Reshaping a nanobody against a bacterial DNA repair methyltransferase

The target is a bacterial methylated-DNA--[protein]-cysteine S-methyltransferase, or possibly one domain of it: MVPPASEYKNLTPFQRRVYETVLLIRPGEVRSYKWVAKKAGFPGAHRAVGQALKRNPYIGIVPCHRVIKNDGSLGGFAKGEGAKRKLLKREGVDVK

The starting binder is a nanobody of 125 residues: EVQLVESGGGLVEAGGSLRLSCVASGLPILILSMAWFRQVPGQEREFVSHISPDGSSTYYADSVKGRFTISRDNAKNAMYLQMNELKPDDTAVYYCAAGMPPIDLVDLASEYTFWGQGTQVTVSS

The site combines a target helix bearing Arg16, Glu20 and Leu23 with loop residues including Tyr8, Lys9, Tyr58 and Ile61. The nanobody's CDR1 sets Leu30, Ile31 and Leu32 against the hydrophobic part, while Pro53 in CDR2 rests on the target's Tyr8. In CDR3, Met100, Glu111, Thr113 and Phe114 meet the charged stretch of the helix. Numbering runs sequentially along each chain and follows no antibody scheme.

All structures and outcomes here are a model's predictions, and none is a laboratory measurement. Each step makes two replacements in the baseline, the best nanobody so far.

What happens when Pro101Val and Pro102Leu are made in CDR3? Predicted affinity is far higher, and this becomes the baseline. Pro102 only grazes the target's Arg16, whereas Leu102 packs against Tyr8, Lys9 and Arg16; Val101 remains peripheral. The nanobody's Ile31 and Ser33 gain backbone hydrogen bonds to the target's Tyr8, and its Met100 reaches the target's Tyr58, although its Ile103 leaves Lys9. Removing two rigid prolines may let the loop settle, with leucine covering an aromatic ring and the nonpolar stems of two basic side chains. Neither replacement is tested alone.

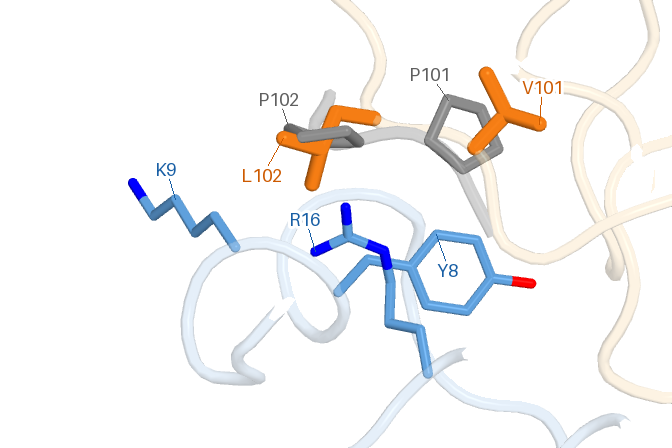
Pro101Val and Pro102Leu beside Tyr8, Lys9 and Arg16, with old side chains in gray, new ones in orange and target residues in blue. These views use one predicted model apiece and draw its polar contacts as dashes; the discussion ignores those that don't recur across predictions.

How does the design respond to Leu32Glu in CDR1 with Leu102Ile in CDR3? The predicted loss is large, and the baseline stays. The variant has no reliable pose, so only the old contacts can guide us. Leu32 lies against the target's Leu23, a poor partner for a carboxylate. Isoleucine branches closer to the backbone than leucine and may fit less well between the target's Tyr8 and Arg16. Either could be responsible.

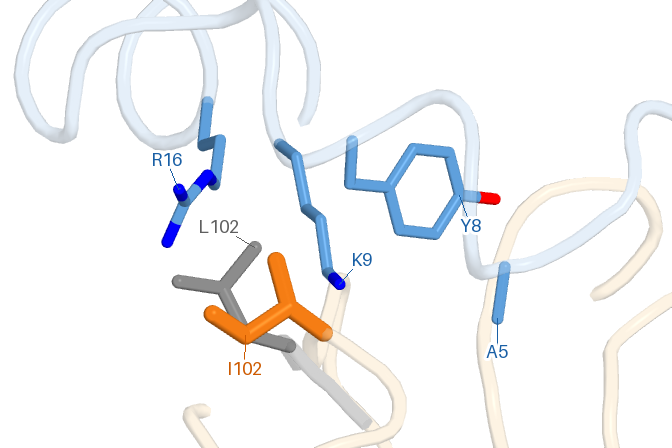
Leu102Ile near the target's Tyr8, Lys9 and Arg16.

What follows from Leu30Gly and Leu32Ser, both in CDR1? The result is expected to be a much weaker binder and is set aside. In the baseline, Leu30 covers the target's Val2 and Ile61, and Leu32 covers its Leu23. Glycine and serine offer little nonpolar surface in their place, which may be why the model cannot place this nanobody with confidence.

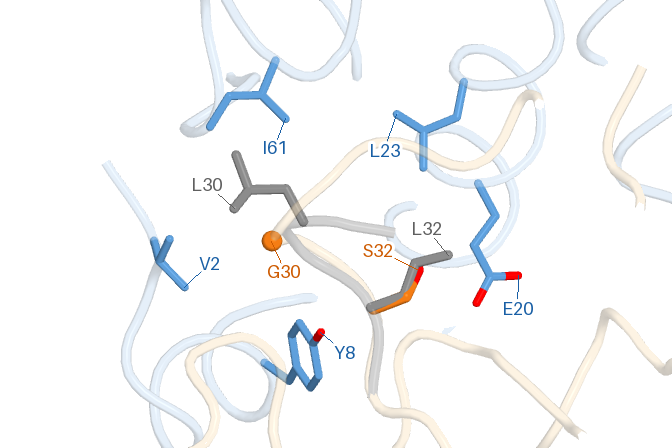
Leu30Gly and Leu32Ser, overlaid on the baseline pose, near the target's Val2, Leu23 and Ile61.

Where do Pro28Met and Leu30Pro take CDR1? They are computed to be strongly unfavorable and are dropped. Met28 only brushes the target's Leu23, on which Pro28 packs. Pro30 loses leucine's contact with the target's Ile61 and scarcely reaches its Val2. The nanobody's Pro53 gains packing on the target's Tyr8, but Met100 loses it on Tyr58. Moving the proline probably reshapes the loop as well as thinning its hydrophobic cover.

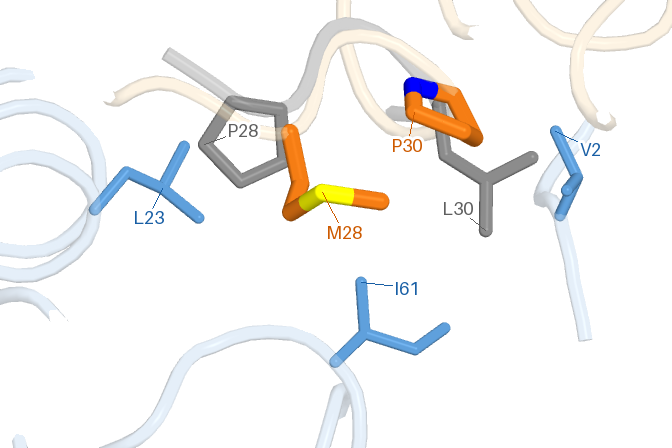
Pro28Met and Leu30Pro near the target's Val2, Leu23 and Ile61.

What is the effect of Pro28Lys in CDR1 with Met100Gln in CDR3? The pair is predicted to destabilize the complex greatly, so neither is kept. No dependable pose emerges. Met100 is central in the baseline: it packs on the target's Tyr8, Arg16, Tyr19, Glu20 and Tyr58, and makes backbone hydrogen bonds with Arg16 and Glu20. Glutamine is similar in length, but its polar amide may suit those aromatic surroundings poorly. Lys28 also puts a charge where proline meets the target's Leu23.

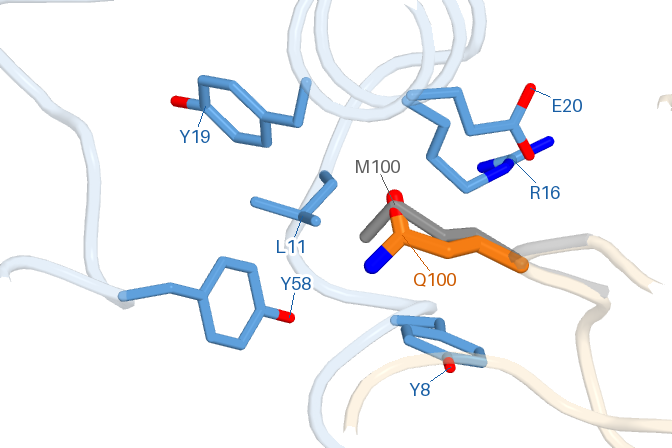
Met100Gln, overlaid on the baseline pose, among the target's Tyr8, Arg16, Tyr19, Glu20 and Tyr58.

How do Leu27Phe in CDR1 and Pro53Ser in CDR2 fare? They bring a predicted gain, and both enter the baseline. Pro53 makes only glancing contact with the target's Val2 and Tyr8, while Ser53 hydrogen bonds to the target's Glu7 through both backbone and side chain. Serine has a backbone NH and a hydroxyl, and proline has neither. Phe27 touches the target's Leu23 less than Leu27 does, so serine is the likelier contributor, though the pairing cannot prove it.

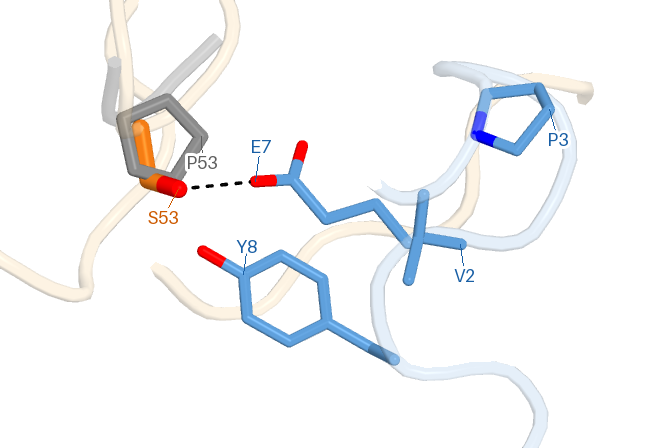
Pro53Ser near the target's Val2, Pro3, Glu7 and Tyr8.

What comes of Pro28Asp in CDR1 with Leu108Ile in CDR3? Predicted affinity is about the same, and the baseline is retained. Asp28 gives up most of proline's contact with the target's Leu23, and neither residue at position 108 touches the target consistently. The proline's packing appears dispensable.

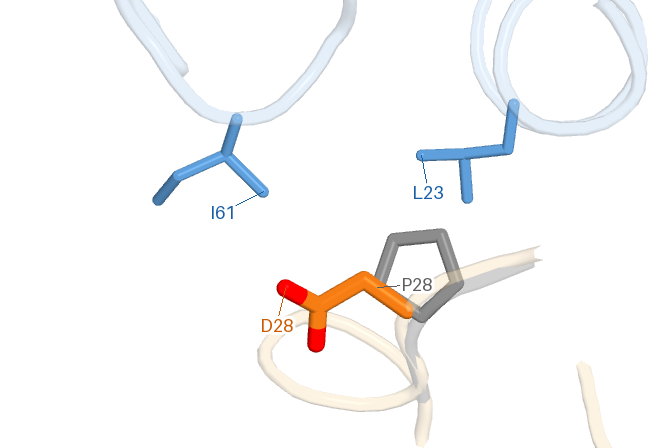
Pro28Asp near the target's Leu23 and Ile61.

And if Pro28Asp is paired with Leu105Thr in CDR3? This version is expected to be a stronger binder and becomes the baseline, with both replacements. Asp28 again only skims the target's Leu23, and neither Leu105 nor Thr105 has a lasting target contact. Comparison with the previous step suggests that the choice of CDR3 replacement matters, but the contacts do not explain the gain.

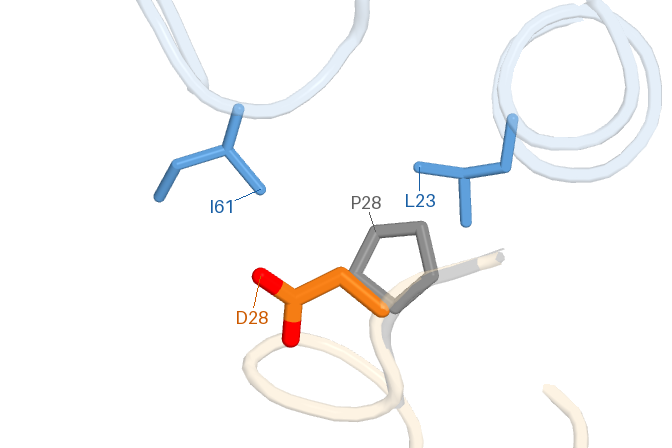
Pro28Asp, from the variant with Leu105Thr, beside the target's Leu23 and Ile61.

What do Ser33Arg in CDR1 and Ser53Leu in CDR2 do? Predicted affinity is lower, and both serines stay. Arg33 and Leu53 each pack on the target's Tyr8, but Ser33's backbone hydrogen bond to Tyr8 disappears, as do Ser53's bonds to the target's Glu7. The extra bulk seems a poor exchange for close polar pairing with this loop.

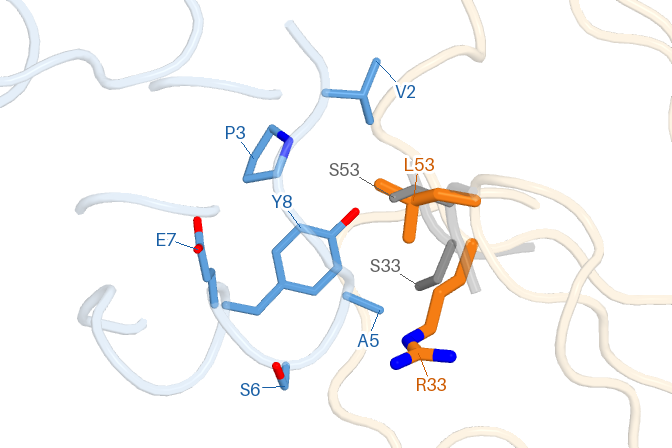
Ser33Arg and Ser53Leu along the target's Ala5, Ser6, Glu7 and Tyr8.

How does Ser53Asn in CDR2 combine with Met100Tyr in CDR3? The combination is computed to be highly unfavorable and is discarded, with its pose left uncertain. Tyrosine's rigid ring may not fit where flexible methionine threads between the target's Tyr8, Tyr19 and Tyr58. Asparagine can donate hydrogen bonds, but may not reproduce serine's geometry at the target's Glu7.

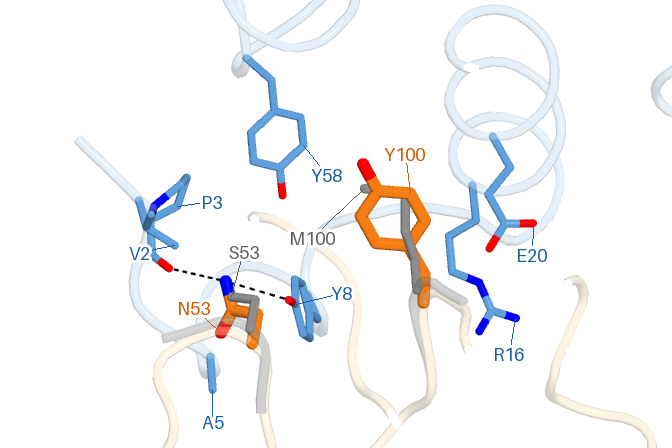
Ser53Asn and Met100Tyr near the target's Tyr8, Arg16, Glu20 and Tyr58.

What results from Ser52Asp in CDR2 and Leu102His in CDR3? There is a predicted loss, so the baseline holds. Ser52 sits lightly against the target's Glu7, whereas Asp52 packs on its Ala5, perhaps turning away from the like charge. His102 contacts the target's Lys9 and gives up leucine's packing on Tyr8 and Arg16. A flat, polar ring plausibly fills that space less well.

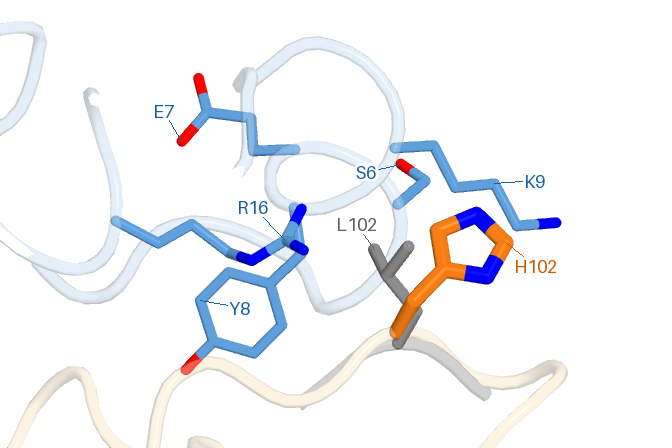
Leu102His near the target's Glu7, Tyr8, Lys9 and Arg16.

What about Ser53Thr in CDR2 with Val101Ile in CDR3, each adding one carbon? The variant is expected to be a weaker binder and is not adopted. Thr53 preserves the hydrogen bonds to the target's Glu7 and adds packing on it. Ile101, like valine, hardly touches the target's Tyr8. These contacts leave the loss unexplained, and they show that keeping the Glu7 bonds does not guarantee the outcome.

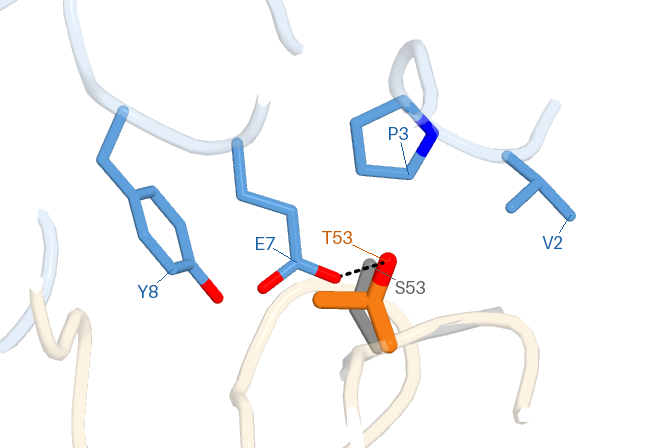
Ser53Thr near the target's Val2, Pro3, Glu7 and Tyr8.

How does CDR1 take Leu30Trp and Leu32Trp? Predicted affinity is far lower, and the leucines remain. They pack on the target's Ile61 and Leu23 respectively, while the tryptophan variant finds no convincing position. Two indole rings may be too bulky here. Since shrinking the same pair also fares badly, the patch seems to select for size and shape.

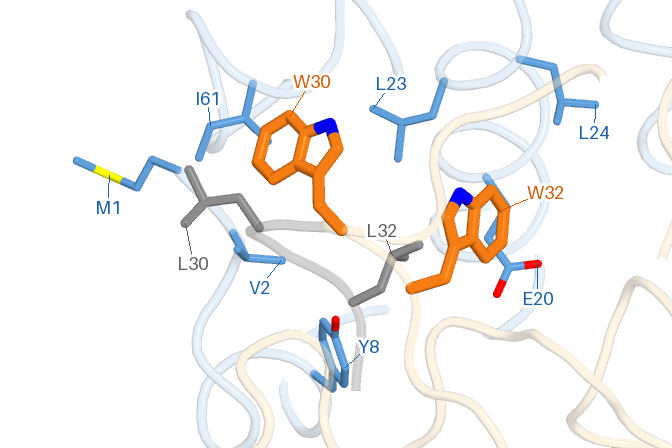
Leu30Trp and Leu32Trp near the target's Val2, Leu23, Leu24 and Ile61.

What changes with Asp28Gln in CDR1 and Gly99Glu in CDR3? The predicted loss is large, the pose is unresolved, and the baseline continues. Asp28 is marginal to the target's Leu23. Gly99 lies just within reach of the target's Tyr8 and Glu20, so a glutamate there could crowd the interface and repel Glu20. That makes it the more plausible cause, though it is not isolated.

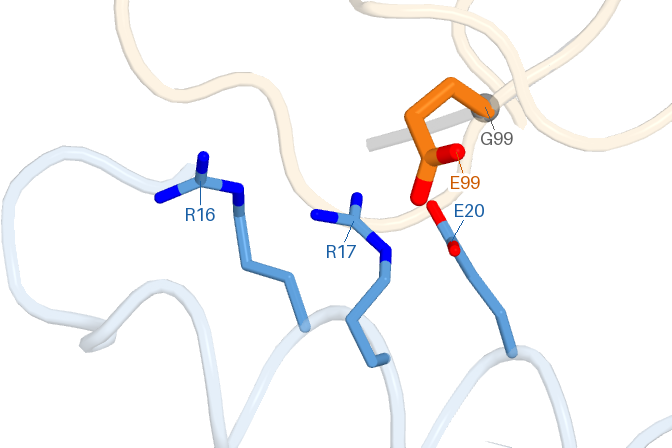
Gly99Glu, overlaid on the baseline pose, near the target's Arg16, Arg17 and Glu20.

What is the outcome of Gly99Ser and Val101Trp in CDR3? They are predicted to destabilize the complex severely and are left behind. The model offers no trustworthy arrangement. Both original residues only graze the target's Tyr8, but they flank the nanobody's Met100. Position 99 may need glycine's small size or backbone freedom, and tryptophan at 101 may push the loop out of place.

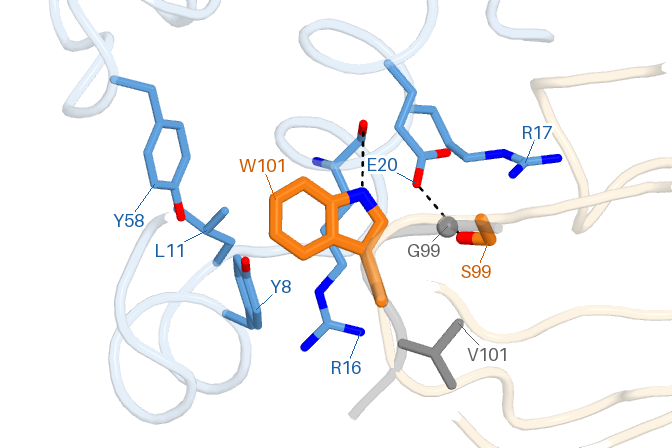
Gly99Ser and Val101Trp near the target's Tyr8, Arg16, Glu20 and Tyr58.

How do Leu32Met and Ser33Tyr play out in CDR1? This is expected to be a far weaker binder, with no assured pose, and it is not carried forward. Methionine is still hydrophobic, but may not match leucine's fit on the target's Leu23. Tyrosine, like arginine earlier, may be too large to let the backbone at position 33 bond to the target's Tyr8.

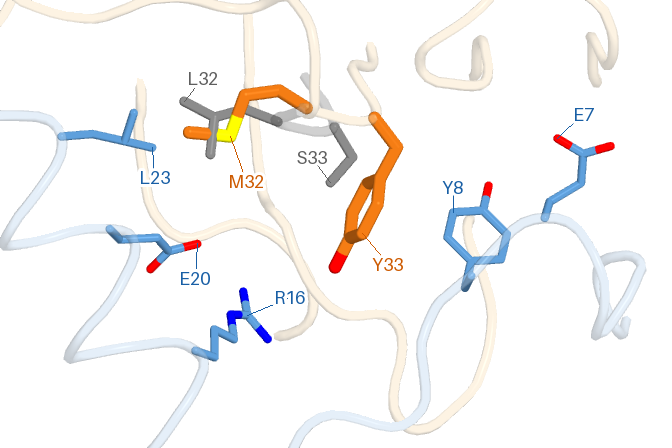
Leu32Met and Ser33Tyr near the target's Glu7, Tyr8 and Leu23.

What happens with Gly26Leu in CDR1 and Met100Glu in CDR3? The pair is computed to be very unfavorable, so the baseline is unchanged. Its placement is too uncertain to yield contacts. Gly26 lightly touches the target's Leu23 and Arg26, and a side chain there could disturb the loop. Glu100 would bring a charge into methionine's aromatic pocket, next to the target's Glu20.

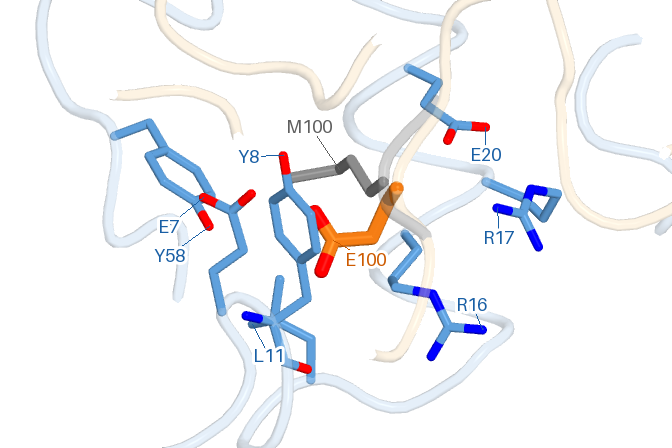
Met100Glu, overlaid on the baseline pose, among the target's Tyr8, Arg16, Glu20 and Tyr58.

And with Gly26Arg and Met100Asp at the same positions? Again predicted affinity is much lower, no pose is secure, and the baseline stays. Arg26 in the nanobody would approach the target's own Arg26, risking repulsion. Aspartate at 100 is both charged and too short to cover what methionine does. The nearby Arg16 of the target does not appear to rescue either acidic variant.

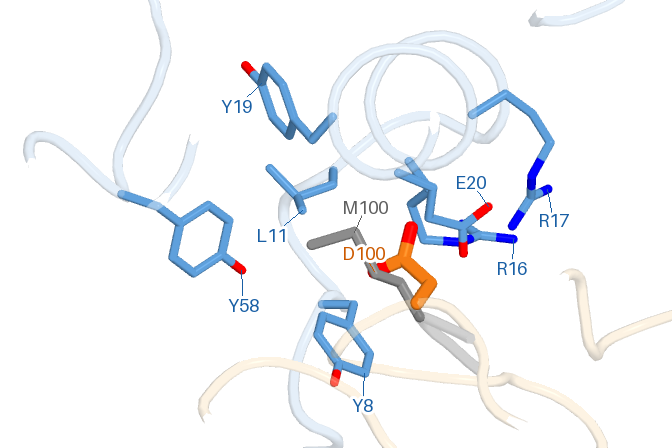
Met100Asp, overlaid on the baseline pose, among the target's Tyr8, Arg16, Tyr19, Glu20 and Tyr58.

The best design overall carries Leu27Phe, Pro28Asp, Pro53Ser, Pro101Val, Pro102Leu and Leu105Thr. Its interface is modelled with confidence, and its predicted affinity is far higher than at the start: EVQLVESGGGLVEAGGSLRLSCVASGFDILILSMAWFRQVPGQEREFVSHISSDGSSTYYADSVKGRFTISRDNAKNAMYLQMNELKPDDTAVYYCAAGMVLIDTVDLASEYTFWGQGTQVTVSS

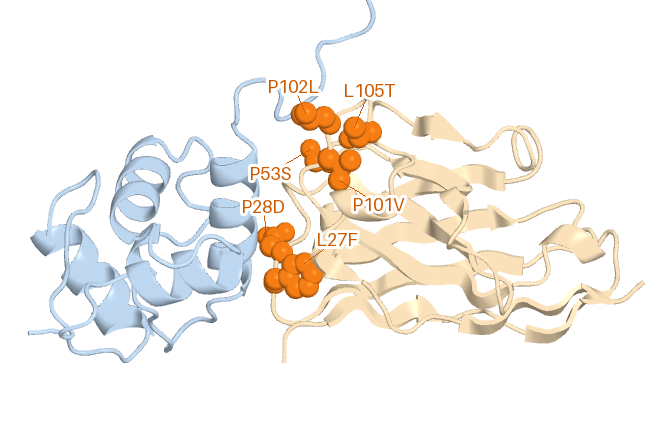
The final complex, with the target in pale blue, the nanobody in pale orange and side chains that differ from the start as orange spheres.

For this target, the predictions favor medium-sized hydrophobic side chains at the center. In CDR3, that means Met100 among the target's Tyr8, Arg16, Tyr19, Glu20 and Tyr58, and Leu102 across Tyr8 and Arg16. In CDR1, it means Leu30, Ile31 and Leu32 over the target's Leu23, Tyr58 and Ile61. The nanobody's Thr113 hydrogen bonds to the target's Glu20, its Phe114 packs on Glu20 and Leu24, and its framework Val2 also meets Leu24, though these three are never varied.

Along the target's N-terminal loop, the predictions favor a close polar approach: backbone bonds from the nanobody's Ile31 and Ser33 to Tyr8, and a small serine at 53 bonding to Glu7. They disfavor variants with charge or aromatic bulk at 32 or 100, much smaller or larger residues at 30, big side chains at 33, or replacements for Gly26 and Gly99. Even conservative swaps of Leu32 and Leu102 appear in predicted losses. Because every replacement comes with a partner, these preferences are inferences, best supported where several different pairs agree.